An arginine sits at the start of a helix in our target, a YCII-related domain-containing protein from Actinomycetes. Beyond it, the helix runs through a glycine and a threonine to a phenylalanine, with an aspartate on a strand nearby.

The target's sequence: MRYMVFINMAEDIGAPPRALVEAMGAEMTKLFAAGSMLDAGGLFTNTECTEVRLADGAVSVTDGPYAEAKEVIGGYAVIESRSHEEAVESAHRLIQIHRDHWPSWEGSVHVRRIAGPDEPPATSD

Our starting point is a 76-residue minibinder: SIEETLRKLREILEKARRDPESFTEEEADEFVRLAKEVKNDPDMSAEEIMEMYNLVFALFRTLKGRYSKILEKLFD

Predicted structure:
């Protein structure tokens, strides 16, 4: 099963320390080599972000940074896991790496199952 | 220099992107050797180490799992 993973953090948290970059780089390389990480990347949080919104039949376009947003998505991954529980274990490990190497970091890791091409959306009754 | 090392890493990746089927074990070994130079340099910035890891990840994706055991040697 494939899972989309997002890492959220405070918009103003600053740049990662070298120790975090090294520990995350090592973990992600191991996951890629094992075939459990299919894609991953960092996301720009202060620039090159745009919202295209539809509300009341009208389209609006808003470039970042967004003064109202307190947290941003700073990275993503697509992982292969045997279960939701296994995917959550991967998220725990990412959080532990941040705790160990960037103790002032605050944020969350979100895990969402990706529907297969022949699977109905979860909202189907 | 570190700039030259990163340039060589980018060149290996670009070659792999253009012709992934011709990529060789020797090129994987050279990529790891160069990546270790970045990883092990105490004066490297977080940004330079991050670029090196992003090049590693891009190579894994380009090769679709080929040479993964060699590429894991980055940790040795």
């Amino acid at each position: 099963m494939r899972y989309m993973v997002f890492i959220n953090m405070a918009e103003d948290i600053g740049a990662p320390p070298r120790a975090l970059v090294e520990a995350m780089g090592a973990e992600m390389t191991k996951l890629f080599a094992a075939g459990s990480m299919l894609d991953a990347g960092g996301l720009f949080t202060n620039t090159e972000c745009t919202e295209v919104r539809l509300a009341d039949g009208a389209v609006s376009v808003t470039d970042g940074p967004y003064a109202e947003a307190k947290e941003v998505i700073g990275g993503y991954a697509v992982i292969e896991s045997r279960s939701h529980e296994e995917a959550v274990e991967s998220a725990h490990r990412l959080i532990q790496i941040h705790r160990d190497h960037w103790p002032s970091w605050e944020g969350s890791v979100h895990v969402r199952r990706i529907a297969g091409p022949d699977e109905p959306p979860a909202t189907s009754d | 220099s570190i700039e030259e090392t990163l340039r060589k890493l980018r060149e290996i990746l670009e070659k792999a992107r253009r012709d992934p089927e011709s990529f060789t074990e020797e090129e994987a070994d050279e990529f790891v050797r160069l990546a270790k130079e970045v990883k092990n340099d105490p004066d490297m910035s977080a940004e330079e180490i991050m670029e090196m890891y992003n090049l590693v990840f891009a190579l894994f994706r380009t090769l679709k799992g080929r040479y993964s055991k060699i590429l894991e040697k980055l940790f040795d």

A binder loop offers backbone hydrogen bonds to the target's R18, while binder helices 3 and 4 cover the rest of the site. Here, residues numbered 40 or below are the target's, and higher numbers are the binder's. Nothing is measured: the structures are predictions, and each swap is judged by how a model rates the interface. Every round starts from the incumbent, the best design so far.

## Round 1: positions 60 and 68

We swap F to I at position 60 and S to I at position 68. F60 lies against the target's T29, F32 and A33, and S68 against A33. The pair is predicted to impair binding. I68 still meets A33, but I60 reaches only F32, so reduced coverage may be the cost.

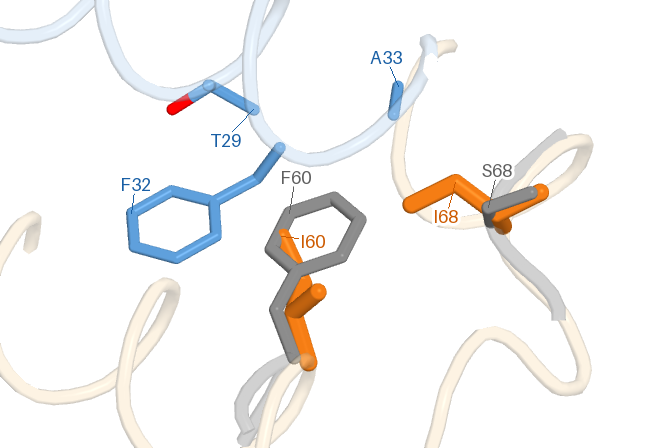
The swaps at positions 60 and 68 beside target T29, F32 and A33, with old side chains gray, new ones orange and target residues blue. In every panel, a dashed line is a polar contact in that particular model; only those that persist from model to model count as bonds in the text.

## Round 2: position 57

F to I at position 57 replaces a ring spanning the target's G25, M28, T29 and F32. The calculation disfavors it. Isoleucine retains only F32, probably because a short, branched side chain cannot stretch along the helix as a ring does.

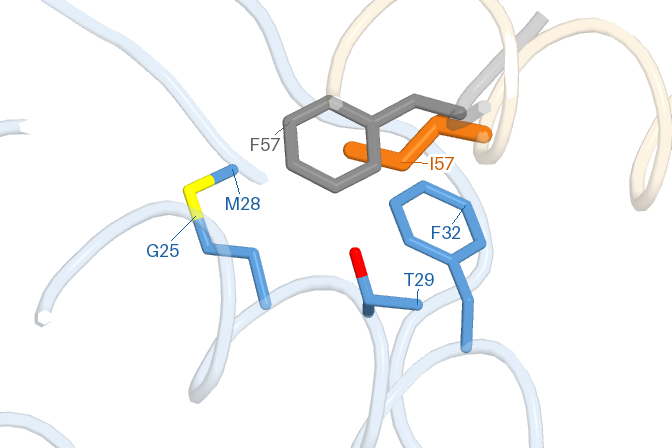
F to I at position 57, with target G25, M28, T29 and F32.

## Round 3: position 75

On helix 4, F to L at position 75 changes a residue resting on the target's A26 and T29. This is predicted to improve binding, and the variant becomes the incumbent. Leucine adds K30, and binder L71 takes over T29, F32 and A33 from F60. A slimmer side chain may let helix 4 settle more snugly.

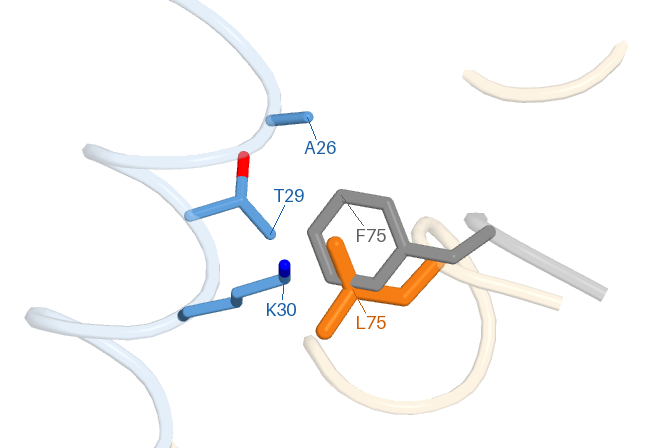
F to L at position 75, with target A26, T29 and K30.

## Round 4: position 53

Next is Y to I at position 53, where the tyrosine covers the target's G25. The predicted effect is strongly negative, and the binder can no longer be placed reliably. Glycine has no side chain, so it likely leaves a shallow hollow that a flat ring fills better.

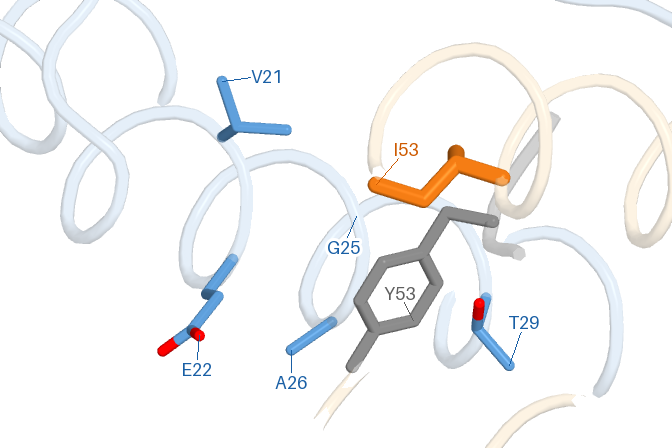
Y to I at position 53, with target G25 and its neighbors.

## Round 5: position 68

S to A at position 68 alters a serine that now only grazes the target's F32 and A33. Predicted binding is essentially unchanged, so serine stays. Alanine is just as peripheral, suggesting that the hydroxyl contributes little.

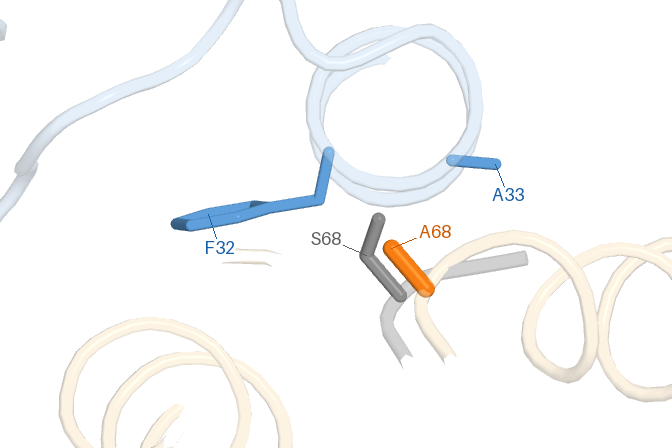
S to A at position 68, with target F32 and A33.

## Round 6: position 44

In the loop, M to A at position 44 trims a residue whose backbone hydrogen-bonds to the target's R18. The calculation is indifferent, and methionine remains. Alanine makes the same bond, which needs no particular side chain.

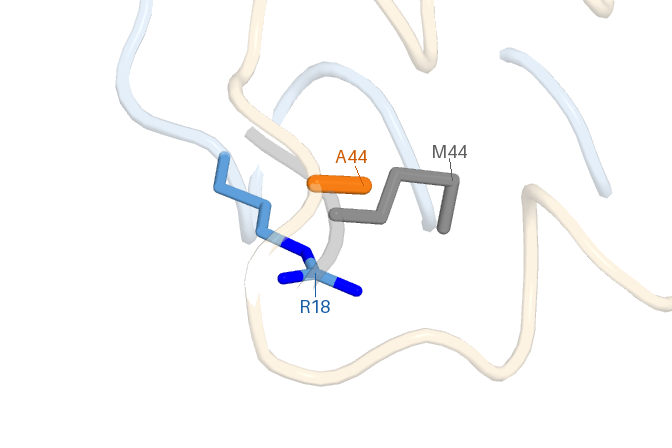
M to A at position 44, with target R18.

## Round 7: positions 49 and 71

I to Y at position 49 comes with L to H at position 71. I49 contacts the target's R18, V21 and E22, and L71 contacts T29, F32 and A33. The variant underperforms badly in silico, with no dependable binding arrangement. More polar rings may fit these spots poorly, though either swap could be responsible.

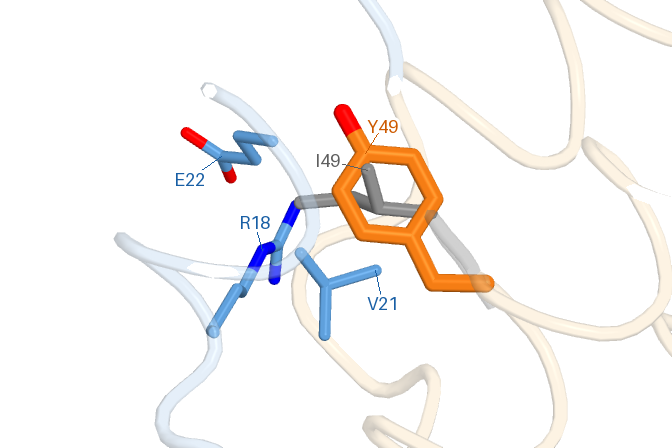
I to Y at position 49, with target R18, V21 and E22.

## Round 8: positions 42 and 53

This round combines P to W at position 42 with Y to T at position 53. The proline skims the target's R18, and the tyrosine sits over G25. Together they are predicted to diminish binding sharply, leaving no trustworthy complex. Losing the ring is a plausible cause given round 4, but the loop swap may contribute.

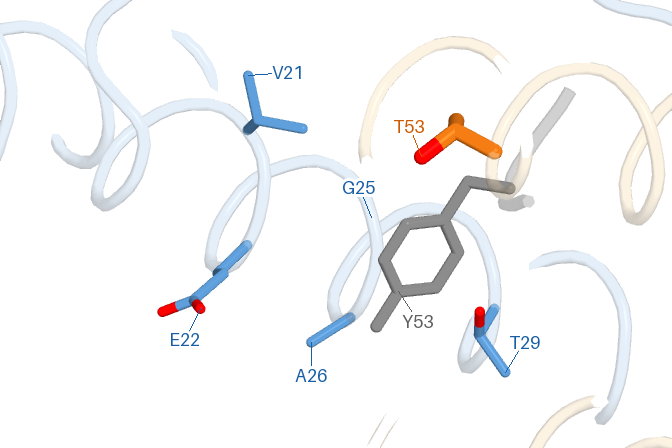
Y to T at position 53, overlaid on the earlier design's pose, with target G25 and its neighbors.

## Round 9: position 44

M to W at position 44 enlarges a residue that meets the target's R18 through its backbone. The predicted effect is negative. Tryptophan keeps that bond and leans on R18 and E22, but binder A46 loses R18 and I49 loses both. The bulky ring seems to displace its neighbors' packing.

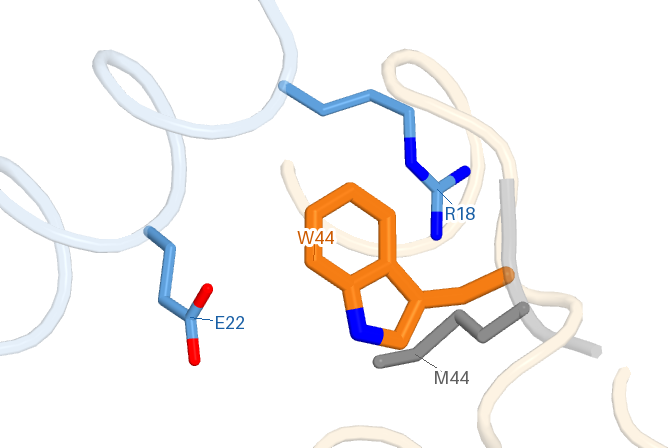
M to W at position 44, with target R18 and E22.

## Round 10: positions 50 and 61

We pair M to A at position 50 with R to K at position 61. M50 touches the target's P16 and V21, while R61 forms a salt bridge with D39 and a hydrogen bond to the A40 backbone. The pair is predicted to boost binding, and both swaps join the incumbent.

A50 just brushes V21. K61 gives up the A40 bond, keeps the salt bridge and adds F32. Binder F60 regains T29, F32 and A33, while L71 leaves T29 and F32, and F57 leaves T29. Helix 3 may sit better, but neither swap can be credited alone.

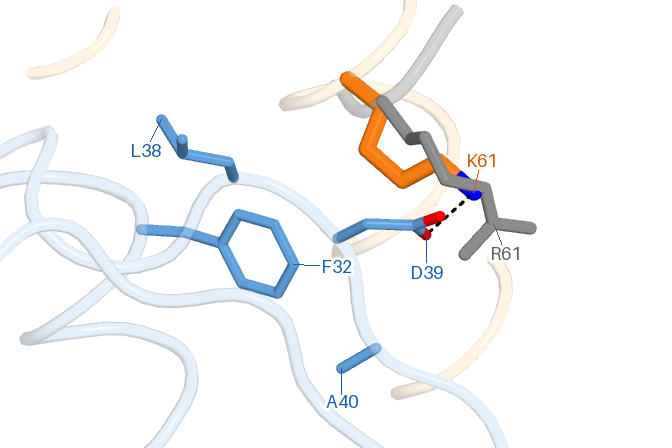
R to K at position 61, with target F32, L38, D39 and A40.

## Round 11: position 48

E to Q at position 48 removes the charge from a residue with no lasting target contact. The predicted effect is neutral, and glutamate stays. Glutamine does not engage the target either, presumably explaining the tie.

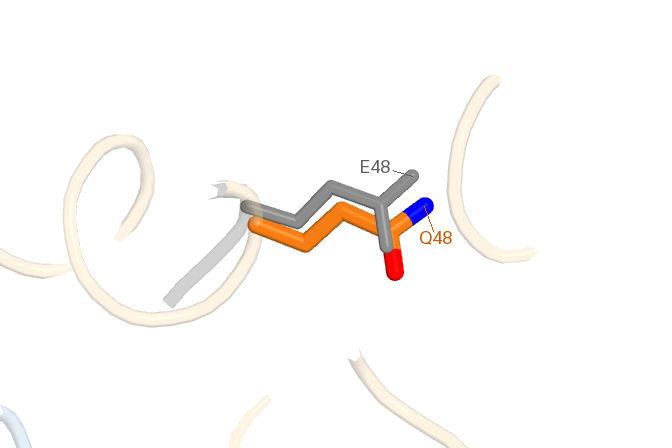
E to Q at position 48, with no target residue near enough to draw.

## Round 12: positions 41 and 56

D to E at position 41 accompanies V to F at position 56. The D41 backbone bonds to the target's R18, and V56 scarcely reaches T29. The combination is disfavored by the calculation. The backbone bond survives and F56 meets T29, but binder F60 loses T29 and S68 loses A33, perhaps through crowding.

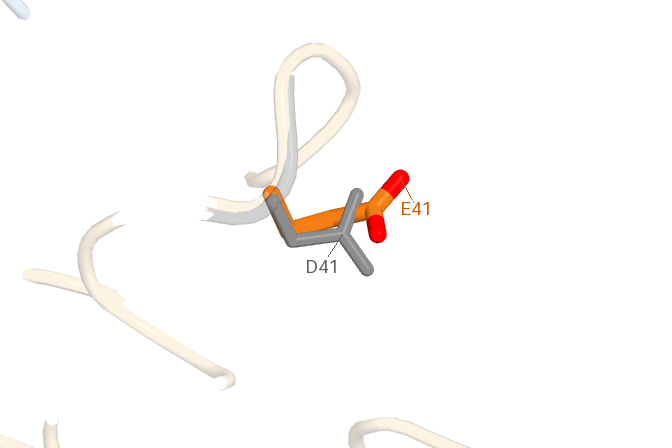
D to E at position 41, with no target residue near enough to draw.

## Round 13: position 44

M to R at position 44 adds a charge where the backbone bonds to the target's R18. Predicted binding holds level, so the incumbent stands. Arginine keeps the bond and forms a salt bridge with target E22, but sits near the like-charged R18, which loses its bonds to binder D41 and P42. Gains and losses may cancel.

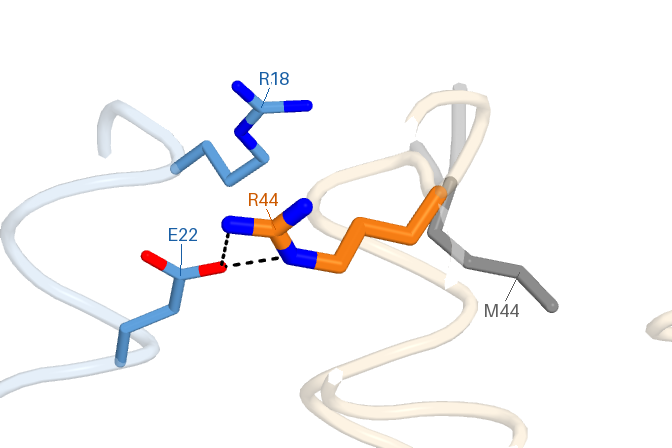
M to R at position 44, with target R18 and E22.

## Round 14: positions 61 and 68

Now come K to E at position 61 and S to P at position 68. K61 touches the target's F32 and pairs with D39, while S68 meets A33. The variant underperforms in silico. E61 puts negative charge beside D39, and P68 has no stable contact. Charge repulsion and proline's tendency to disrupt helices are both plausible causes.

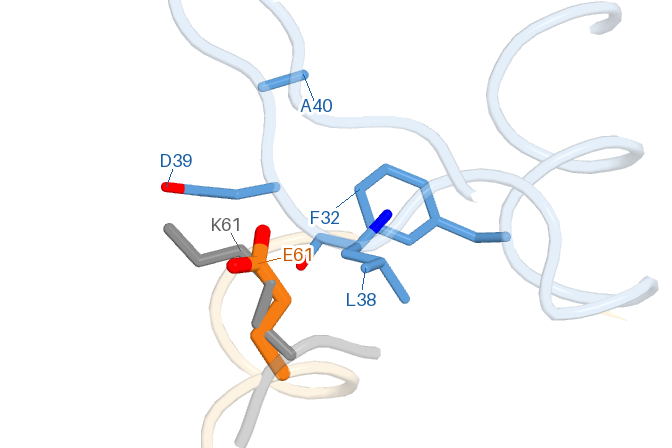
K to E at position 61, with target F32, L38, D39 and A40.

## Round 15: positions 60 and 75

We swap F to Y at position 60 and L to Y at position 75. F60 covers the target's T29, F32 and A33, and L75 covers A26, T29 and K30. This is predicted to impair binding severely. Y60 hydrogen-bonds to the F32 backbone but leaves T29 and A33, while Y75 loses K30. The new bond apparently cannot repay the lost packing.

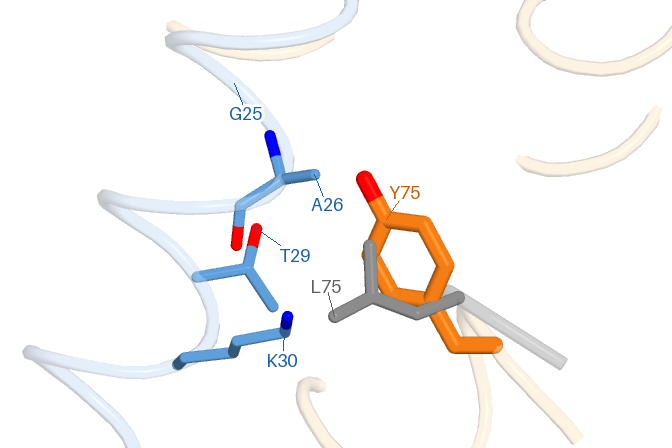
L to Y at position 75, with target G25, A26, T29 and K30.

## Round 16: positions 60 and 72

F to Y at position 60 returns, with E to K at position 72. Both old residues touch the target's A33, and F60 also meets T29 and F32. The calculation strongly disfavors the pair. Y60 again bonds to F32 and abandons the rest, while K72 lets go of A33. The repeat casts suspicion on the tyrosine's hydroxyl without isolating it.

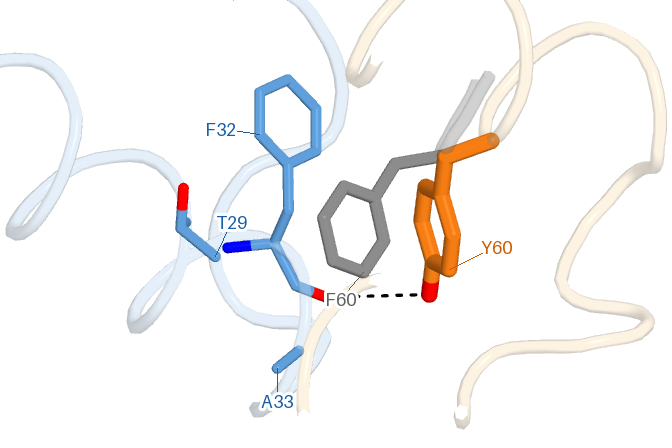
F to Y at position 60, with target T29, F32 and A33.

## Round 17: position 72

E to V at position 72 replaces a glutamate resting against the target's A33. The designs tie in silico, and glutamate is retained. Valine also reaches A33, so this contact seems not to need a negative charge.

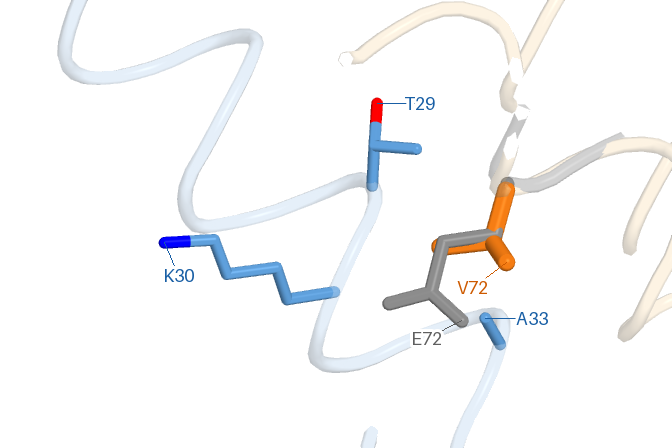
E to V at position 72, with target T29, K30 and A33.

## Round 18: position 56

V to M at position 56 lengthens a residue at the fringe of the target's T29. No real change in binding is predicted, and valine stays. Methionine finds no consistent partner, suggesting that it adds little to the interface.

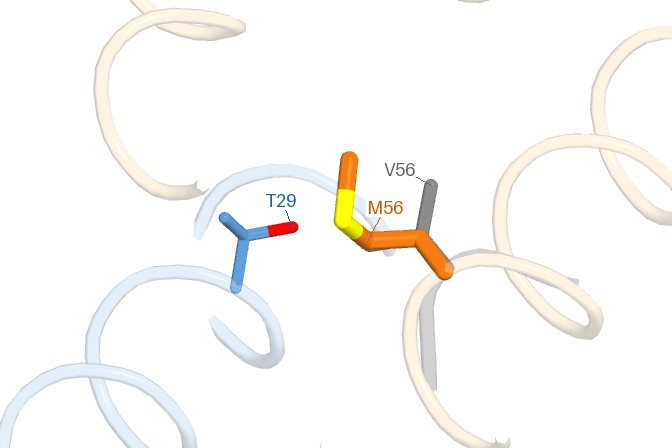
V to M at position 56, with target T29.

## Round 19: positions 60 and 75

F to M at position 60 is paired with L to Q at position 75. F60 contacts the target's T29, F32 and A33, and L75 contacts A26, T29 and K30. The swaps are predicted to diminish binding. M60 loses T29 and Q75 loses K30, so thinner nonpolar packing at either position could be the reason.

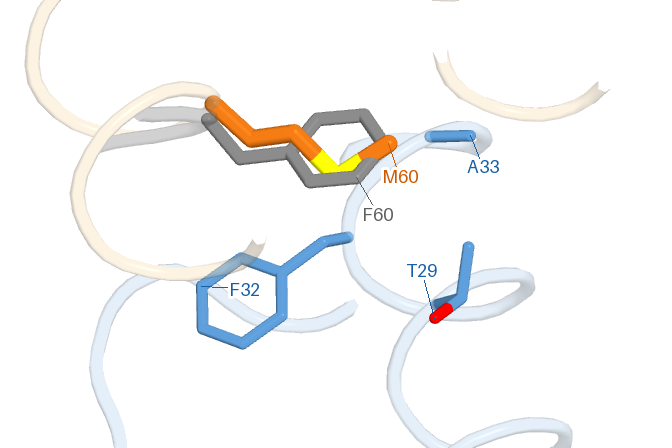
F to M at position 60, with target T29, F32 and A33.

## What this target wants

The best design is the incumbent from round 10, carrying F to L at position 75, M to A at position 50 and R to K at position 61. It far outperforms the start in silico, and its interface is predicted with confidence.

Its sequence: SIEETLRKLREILEKARRDPESFTEEEADEFVRLAKEVKNDPDMSAEEIAEMYNLVFALFKTLKGRYSKILEKLLD

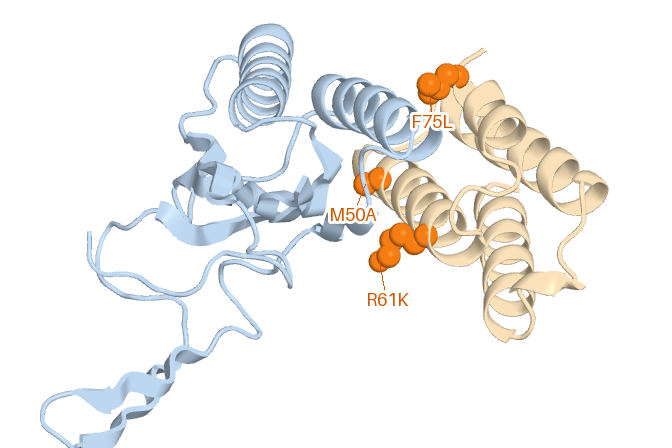
The final complex, with the target pale blue, the binder pale orange and side chains that differ from the start as orange spheres.

The predictions favor a row of aromatic rings along the target's helix: binder Y53 over G25, F57 across G25, M28 and F32, and F60 on T29, F32 and A33. Single swaps support the first two, whereas the case for F60 rests on paired ones. They also favor leucine over phenylalanine at position 75 and, again from paired swaps, isoleucine at 49, a small residue at 50 and lysine at 61 facing the target's D39.

The binder loop holds the target's R18 through the backbones of positions 41, 42 and 44, and position 44 accepts alanine or arginine. Positions 48, 56, 68 and 72 each tolerate the single swap tried there.

The calculations argue against short, branched replacements for the rings and against tryptophan at 44. With less certainty about individual blame, they also discourage tyrosine at 60, a bulky ring at 56, more polar residues at 49, 71 and 75, proline at 68 and a negative charge beside the target's D39.